# A nanobody against a Thermotogales acyl carrier protein

The nanobody covered a surface of the Thermotogales acyl carrier protein made up of the N-terminal helix, the end of an internal helix with the loop that follows it, and the C-terminal helix with its tail. Many side chains there are acidic, with basic and nonpolar ones among them. All structures and binding effects described here were predicted by computation, and none was measured in a laboratory.

Target sequence: MERAELFRQVSKILAEKLNIPIEDIDESSNIIDDLGADSLDVVDLVMILEDEYGIRIEDDELENISTVEDVINIIESKLKVQGD

Starting nanobody: QVQLVESGGGLVQAGGSLRLSCAASGFTDPILVMAWFRRAPGKEREFVAAIVERSGFTYYADSVKGRFTISRDHAKNTVSLQMNSLRPEDTAVYYCAARVYDYSSGRGYELYDYWGQGTRVTVSA

Predicted structure:
């Protein structure tokens, strides 16, 4: 499924960025608490995702990202948002 | 001078197929995402599918998964939507849309800012 593909791509980015085994990552993983990221890692992750997926994540949205699931949800949401 | 022009719409019986195409021209800024939306009579415009230029990632609305395929032809600068197993509820005007890089912000636009005129698809029972 597209969500499963997105999870796999995001997990690959996380594993490489944080130097952890990709099998340690699931959707419920907390990026800081479970995967060991610091605040700079999260900012870097967001910049990579914005570039890779052609999306824009606002500062107030960034504050609400805690888990891998949150990242997946935000990417899917941003791809569906239309203009007027 | 920036244009998105859809083609390929028409009348088809349920269970049939159509292939929509969207030609992009006049873009000076890099295209980041191309997408298809549709508007059925009396309904709001809804997302159908997107393809991300850099990653190649494709994403589909639940209602079309497994039946529709979005694809990109970089040589012709087009995006296509192959629609199989069509249903009467797929009847709509289909719109091509694009997100481009915004040099003033150094990031992509938040929304799809470029839209085509639409092509009508009618699926008869």
């Amino acid at each position: 499924m597209e969500r499963a593909e997105l999870f796999r791509q995001v997990s690959k980015i996380l594993a490489e960025k944080l130097n952890i085994p990709i099998e340690d990552i699931d959707e419920s993983s907390n990026i800081i608490d479970d995967l060991g990221a610091d605040s700079l890692d999260v900012v870097d992750l967001v910049m990579i995702l914005e570039d890779e997926y052609g999306i824009r994540i606002e500062d107030d949205e960034l504050e609400n990202i805690s888990t891998v699931e949150d990242v997946i949800n935000i990417i899917e949401s941003k791809l569906k948002v239309q203009g007027d | 001078q920036v244009q998105l022009v859809e083609s390929g719409g028409g009348l088809v019986q349920a269970g049939g197929s159509l292939r929509l195409s969207c030609a992009a021209s006049g873009f000076t800024d890099p295209i980041l995402v191309m997408a298809w939306f549709r508007r059925a009579p009396g309904k709001e415009r809804e997302f159908v599918a997107a393809i991300v230029e850099r990653s190649g990632f494709t994403y589909y609305a639940d209602s079309v998964k497994g039946r529709f395929t979005i694809s990109r032809d970089h040589a012709k600068n087009t995006v296509s939507l192959q629609m199989n197993s069509l249903r009467p509820e797929d009847t709509a005007v289909y719109y091509c849309a694009a997100r481009v890089y915004d040099y003033s912000s150094g990031r992509g636009y938040e929304l799809y800012d470029y839209w085509g005129q639409g092509t009508r698809v009618t699926v008869s029972a």

Residues are numbered sequentially along each chain, without an antibody numbering scheme. Each trial was compared with the template, meaning the best design up to that point.

## CDR2 and the target's helices

Trial 1 made two CDR2 edits, S55→N/F57→Y. S55 had hydrogen-bonded to the backbone of target E52, while F57 lay against target E5, L6, Y53 and L79. The pair was expected to reduce affinity greatly. The variant could not be placed reliably on the target, and this trial alone could not apportion the loss.

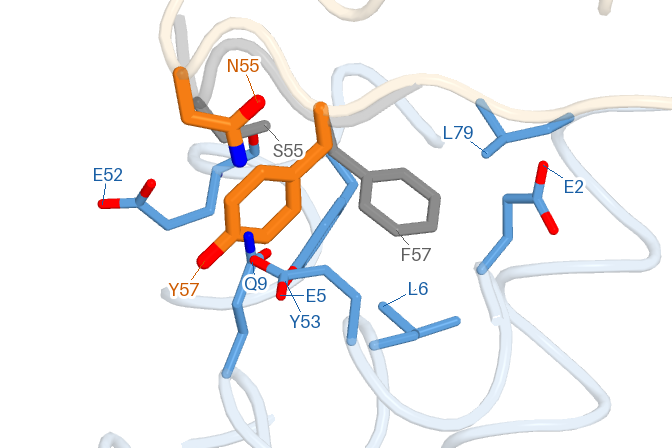
S55→N/F57→Y overlaid on the template's pose near target L6, E52, Y53 and L79, with old side chains gray, new ones orange and target residues blue. Only one of the repeated predictions is pictured each time, with dashes for its possible hydrogen bonds; the text counts only contacts that most of the models share.

Trial 2 tried F57→M, replacing the ring that sat where the three target helices met. The variant was far inferior by the score and had no dependable binding mode. Methionine is also nonpolar, so the site probably needed the breadth and rigidity of a ring.

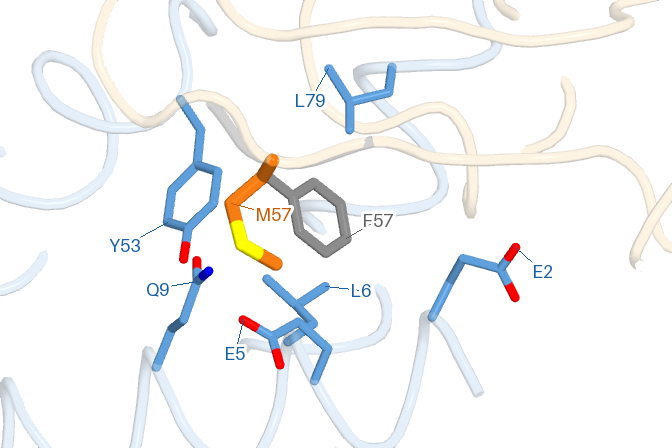
F57→M overlaid on the template's pose, with target E5, L6, Y53 and L79.

In trial 3, R54→M removed a CDR2 arginine that had formed a salt bridge with target D51. Predicted affinity was essentially unchanged, and the template was kept. The methionine only grazed D51, suggesting that the bridge contributed little in this setting.

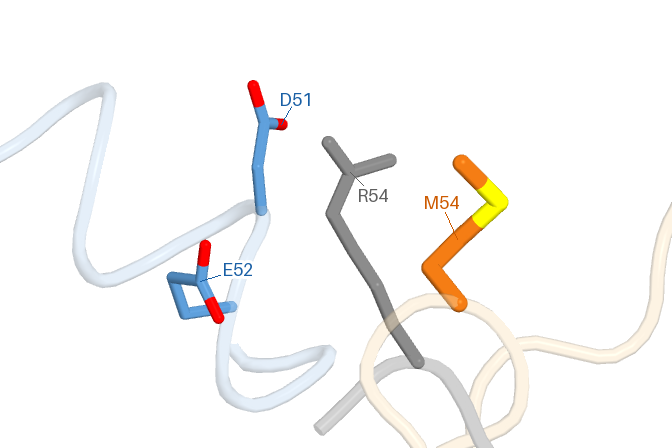
R54→M beside target D51 and E52.

Trial 4 introduced Y59→K in CDR2, where the tyrosine had rested on target E2, E76, L79 and K80. A large reduction in affinity was expected, and no convincing complex emerged. Although lysine might have paired with the glutamates, it probably could not replace the ring's packing, and it may have been repelled by target K80.

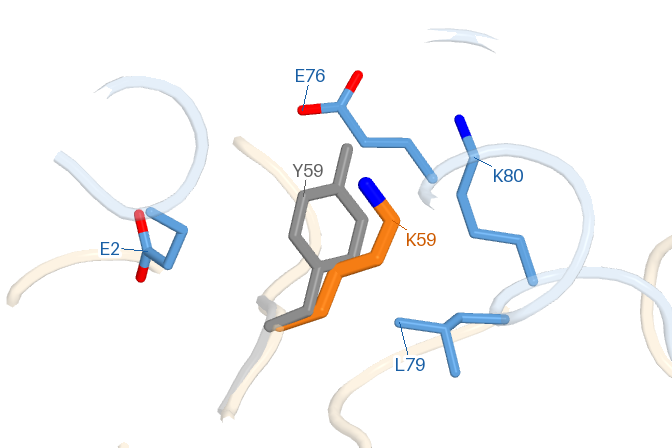
Y59→K superimposed on the template's pose among target E2, E76, L79 and K80.

Trial 5 made F57→Y alone, adding a hydroxyl to the ring that contacted target E5, L6, Y53 and L79. This was inferior by the score, and its placement was uncertain. Burying a hydroxyl among the leucines may have cost hydration without supplying a good hydrogen bond. That could account for part of the larger loss in trial 1.

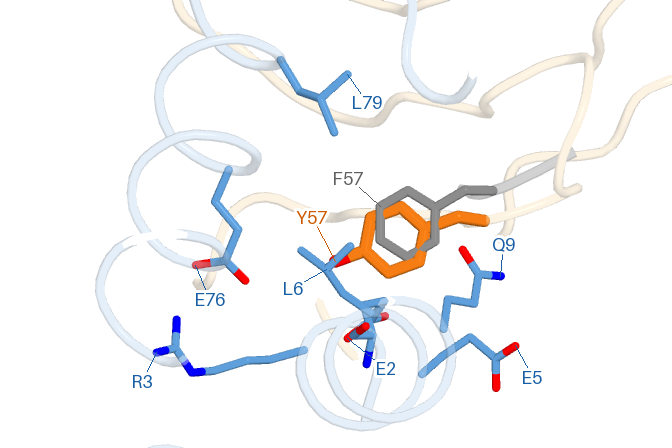
F57→Y with target E5, L6, Q9 and L79.

## CDR3 along the tail and the central loop

Trial 6 made L111→Y in CDR3, where the leucine had lain along V81, Q82 and G83 of the target's tail. The edit was expected to enhance affinity and entered the template. Tyrosine touched the same residues, while binder S55 lost its hydrogen bond to target E52. The contacts did not explain the gain, though a partly polar side chain may have suited the glutamine and backbone there better than leucine.

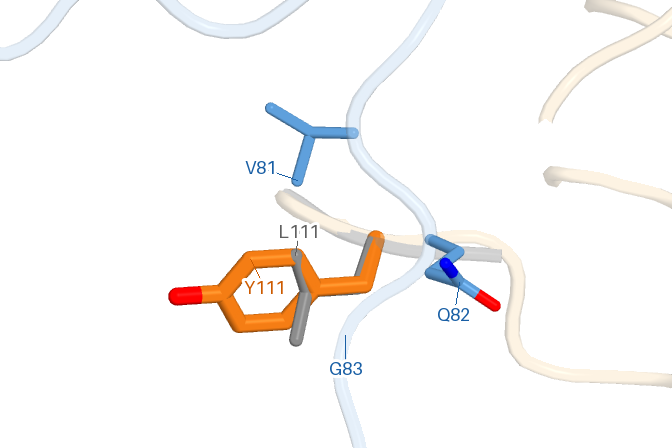
L111→Y against target V81, Q82 and G83.

Next door, trial 7 tested Y112→I. This tyrosine had hydrogen-bonded to the backbone of target L79 and leaned on target V81. By the score the variant was far inferior, with no trustworthy pose. Isoleucine is shorter and has no side-chain donor, so it presumably could not hold the end of the C-terminal helix in the same way.

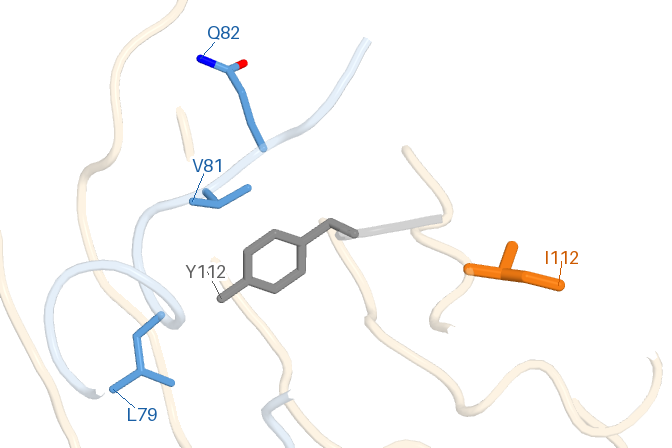
Y112→I laid onto the template's pose near target L79, V81 and Q82.

Trial 8 made G108→P at a CDR3 glycine that had only brushed target R56. The result was superior by the score and became the template. Proline packed against target E50, G54 and I55, where the internal helix runs into the loop. Its ring probably filled unused space, and it may also have stiffened CDR3 in a suitable conformation.

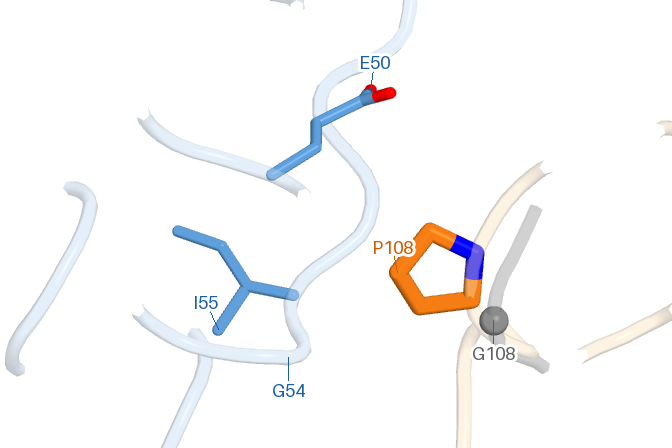
G108→P next to target E50, G54 and I55.

## Around the ends of the internal and C-terminal helices

Trial 9 tested R54→H in CDR2, where the arginine by then made only glancing contact with target D51 and E52. The variant was about level by the score and was not carried forward. Histidine found no steady partner. Elsewhere, binder R45 gained packing against target Q82 and binder V33 lost contact with target L79. As with methionine, position 54 appeared tolerant.

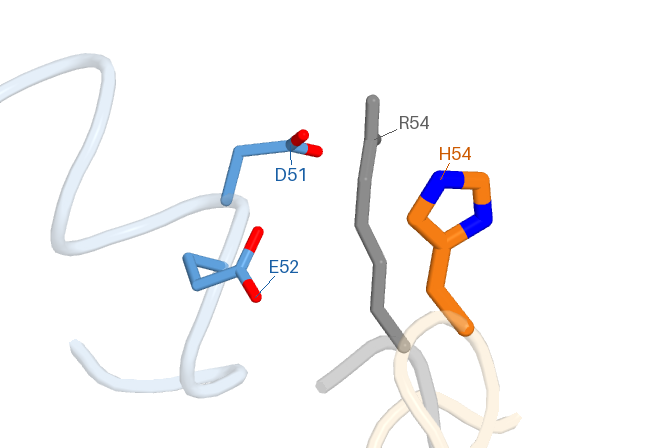
R54→H near target D51 and E52.

In trial 10, R99→H replaced a CDR3 arginine that hydrogen-bonded to the backbone of target G54 and K78. Affinity was expected to fall sharply, and the new contacts could not be assigned with confidence. Histidine was probably too short to reach the carbonyls that the arginine had engaged.

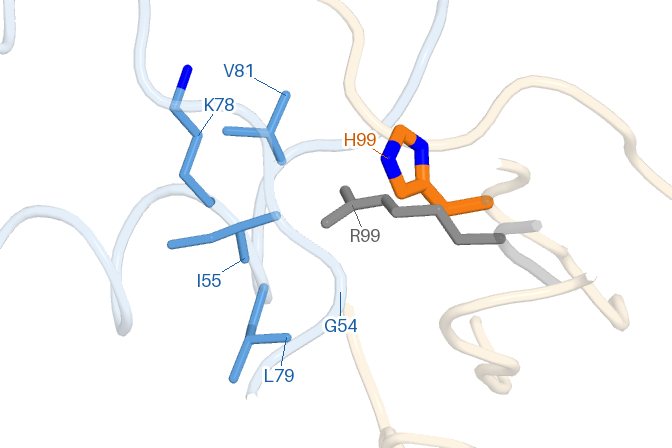
R99→H with target G54, I55, K78 and L79.

Trial 11 put a larger ring at those same backbone contacts with R99→W. This too was far inferior by the score, leaving the binding mode unresolved. Tryptophan has bulk and a donor, but its rigid, neutral indole seemed a poor substitute for a charged guanidinium on a flexible chain.

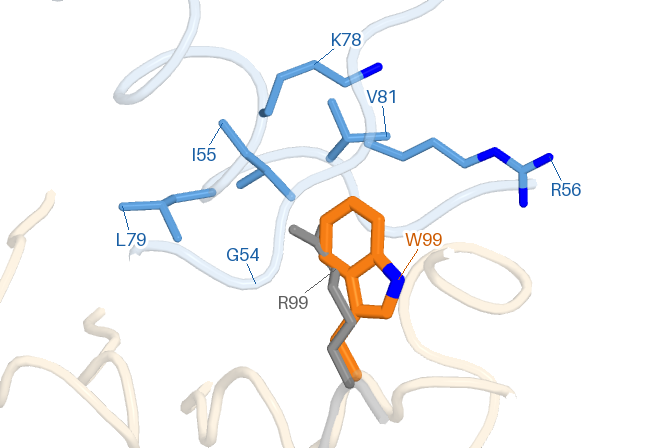
R99→W overlaid on the template's pose near target G54, R56, K78 and L79.

Trial 12 made Y112→T, where the tyrosine packed against target L79 and V81 and still bonded to the L79 backbone. The edit was expected to reduce affinity greatly, and it gave no reliable complex. Threonine keeps a hydroxyl but holds it close to the main chain. Together with the isoleucine result, this suggested a need for the ring's reach and surface.

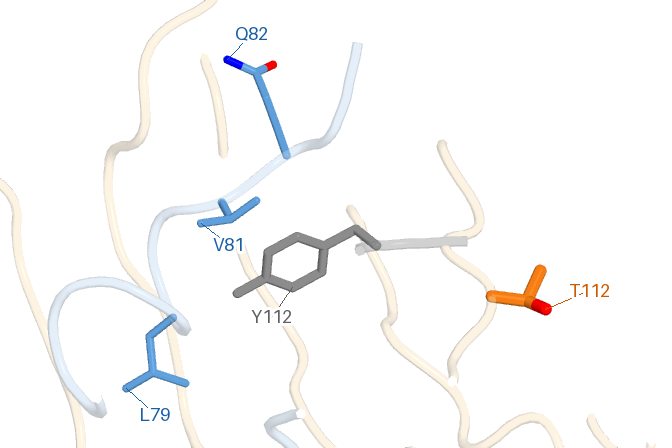
Y112→T superimposed on the template's pose beside target L79, V81 and Q82.

Trial 13 tried Y111→N at the tyrosine covering target V81, Q82 and G83. Little change in affinity was expected, so tyrosine stayed. Asparagine kept the contacts with Q82 and G83 but gave up V81. An aromatic ring thus seemed unnecessary here, and polarity may have been the useful property that both residues had and leucine lacked.

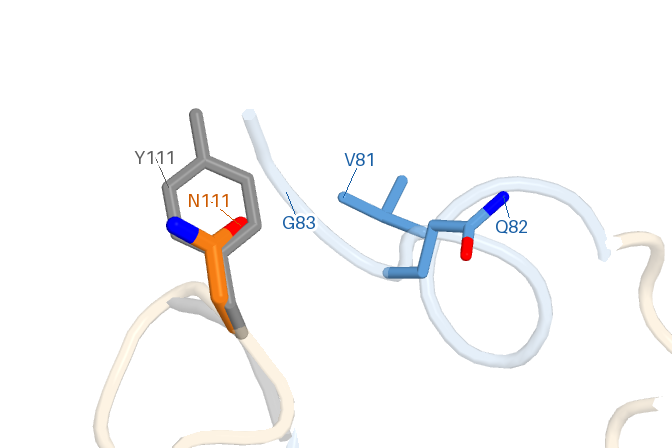
Y111→N along target V81, Q82 and G83.

## CDR2 and CDR3 across the charged surface

Trial 14 combined R54→H/Y109→S. The CDR2 arginine had been skimming target D51 and E52, and the CDR3 tyrosine had scarcely reached target R56. The combination was superior by the score, and both edits joined the template. H54 now rested on target E52 and S109 remained marginal, while binder V33 and F57 lost contact with target L79. Because R54→H alone had been neutral on the same template, the gain probably depended on Y109→S, alone or with the histidine. The contacts offered no clear reason for it.

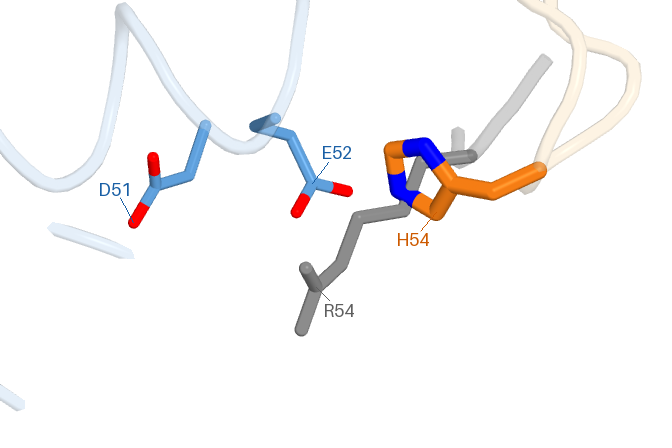
R54→H alongside target D51 and E52.

Trial 15 made R107→D/S109→Y in CDR3. R107 had formed a salt bridge with target E50, hydrogen-bonded to the backbone of target I57 and lain against target R56 despite their like charges. S109 had touched R56 only lightly. A steep reduction in affinity was expected, and no pose was well defined. Aspartate would be short and would face a like charge at E50, making it a plausible cause, but the return of Y109 could also have contributed.

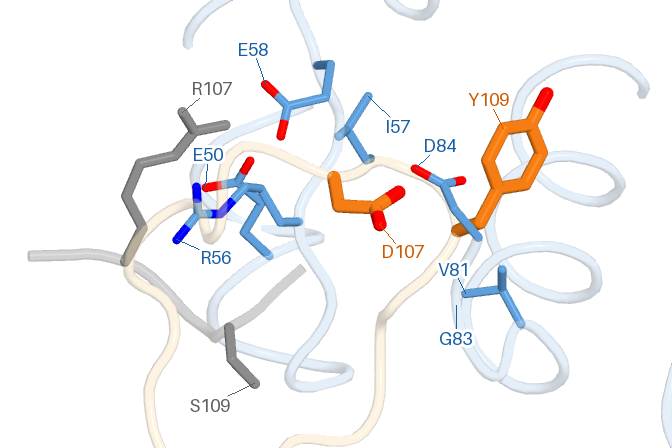
R107→D/S109→Y laid onto the template's pose near target E50, R56, I57 and E58.

Trial 16 repeated Y59→K on the newer template, in which the tyrosine contacted target E2, E76, L79 and K80 and also hydrogen-bonded to E76. Again the variant was far inferior by the score and could not be positioned with confidence. The intervening edits had apparently not relieved the dependence on this side chain.

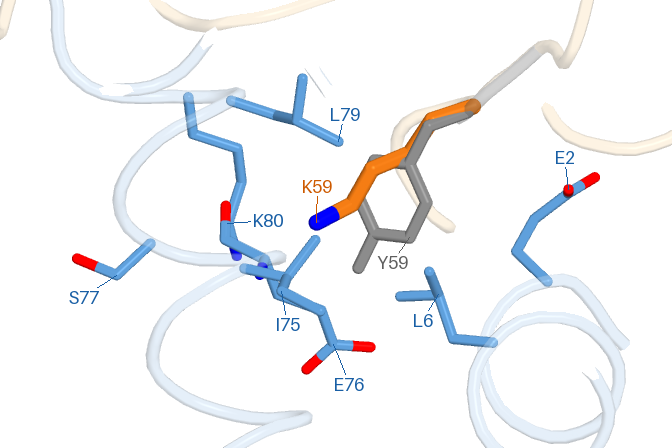
Y59→K overlaid on the template's pose with target E2, E76, L79 and K80.

Trial 17 paired H54→R/S55→N in CDR2. The histidine had lain against target E52, and the serine had no persistent contact. Together the edits were expected to enhance affinity, and both were carried forward. R54 formed salt bridges with target D51 and E52, and N55 hydrogen-bonded to the E52 backbone. Binder V33 and F57 regained target L79, F57 exchanged target Q9 for E2, and binder Y59 lost its hydrogen bond to target E76.

The longer asparagine may have secured the loop where arginine could reach both acids, although neither edit was tested alone on this template. Its presence in trial 1 had therefore not shown asparagine to be generally unfavorable.

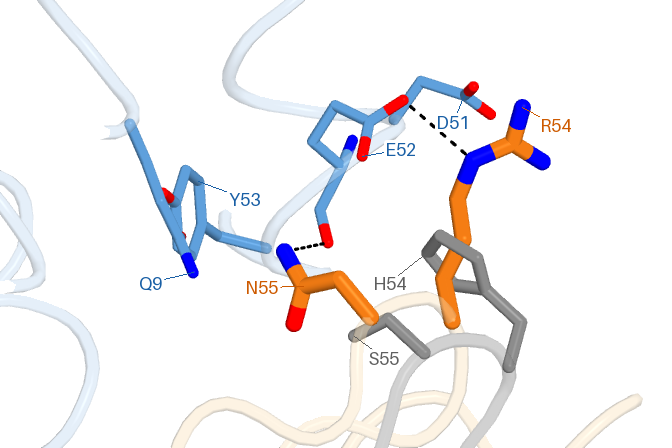
H54→R/S55→N facing target D51, E52 and Y53.

Trial 18 tested R99→Y, with the arginine then bonded to the backbone of target K78. The variant was far inferior by the score and lacked a credible pose. Tyrosine fared like histidine and tryptophan, perhaps because the free carbonyls at a helix's C-terminal end favor a positively charged donor.

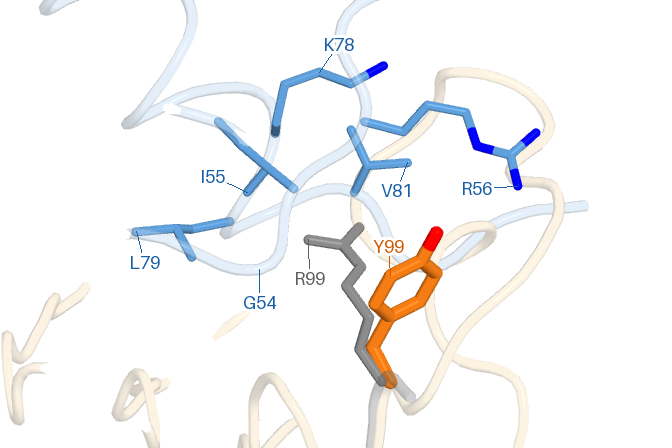
R99→Y superimposed on the template's pose near target G54, K78, L79 and V81.

## The interface as a whole

The best design was the template from trial 17, which was far superior to the start by the score and had a confidently modelled interface. Its net edits were S55→N/G108→P/Y109→S/L111→Y, with position 54 back at arginine.

Final nanobody: QVQLVESGGGLVQAGGSLRLSCAASGFTDPILVMAWFRRAPGKEREFVAAIVERNGFTYYADSVKGRFTISRDHAKNTVSLQMNSLRPEDTAVYYCAARVYDYSSGRPSEYYDYWGQGTRVTVSA

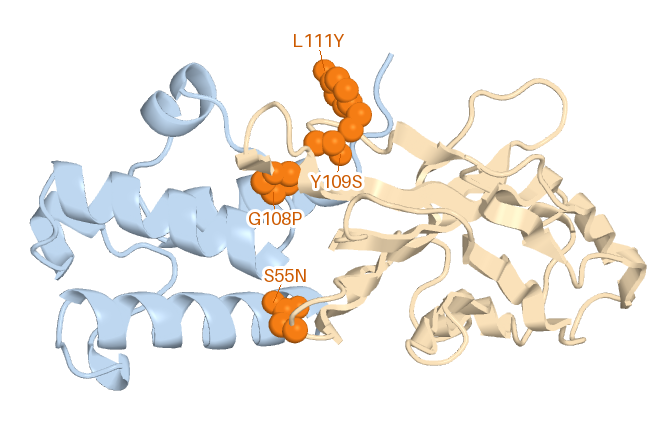
The final complex, with the target pale blue, the binder pale orange and the side chains that differ from the start as orange spheres.

Against this target, the predictions favored keeping binder F57, Y59, R99 and Y112, since every replacement tried at these positions was inferior. Position 57 called for a nonpolar ring against target L6, Y53 and L79, and position 59 for a tyrosine across target E76 and K80. Positions 99 and 112 called for long hydrogen-bond donors, arginine and tyrosine respectively, reaching the backbone at the end of the target's C-terminal helix. Binder R107 opposite target E50 also looked worth keeping, though it was changed only as part of a pair. Framework residues F37, R45 and W115 contacted target Q82 but went untested.

Around that core, the predictions favored proline at binder position 108 against the central loop, and R54 with N55 at the acidic end of the internal helix. They leaned toward serine over tyrosine at 109 and accepted either tyrosine or asparagine at 111. They disfavored methionine or an added hydroxyl at 57, aromatic rings at 99, short branched side chains at 112 and probably an acid at 107. They also disfavored lysine at 59, where even nearby target glutamates did not make a positive charge a substitute for a well-packed ring.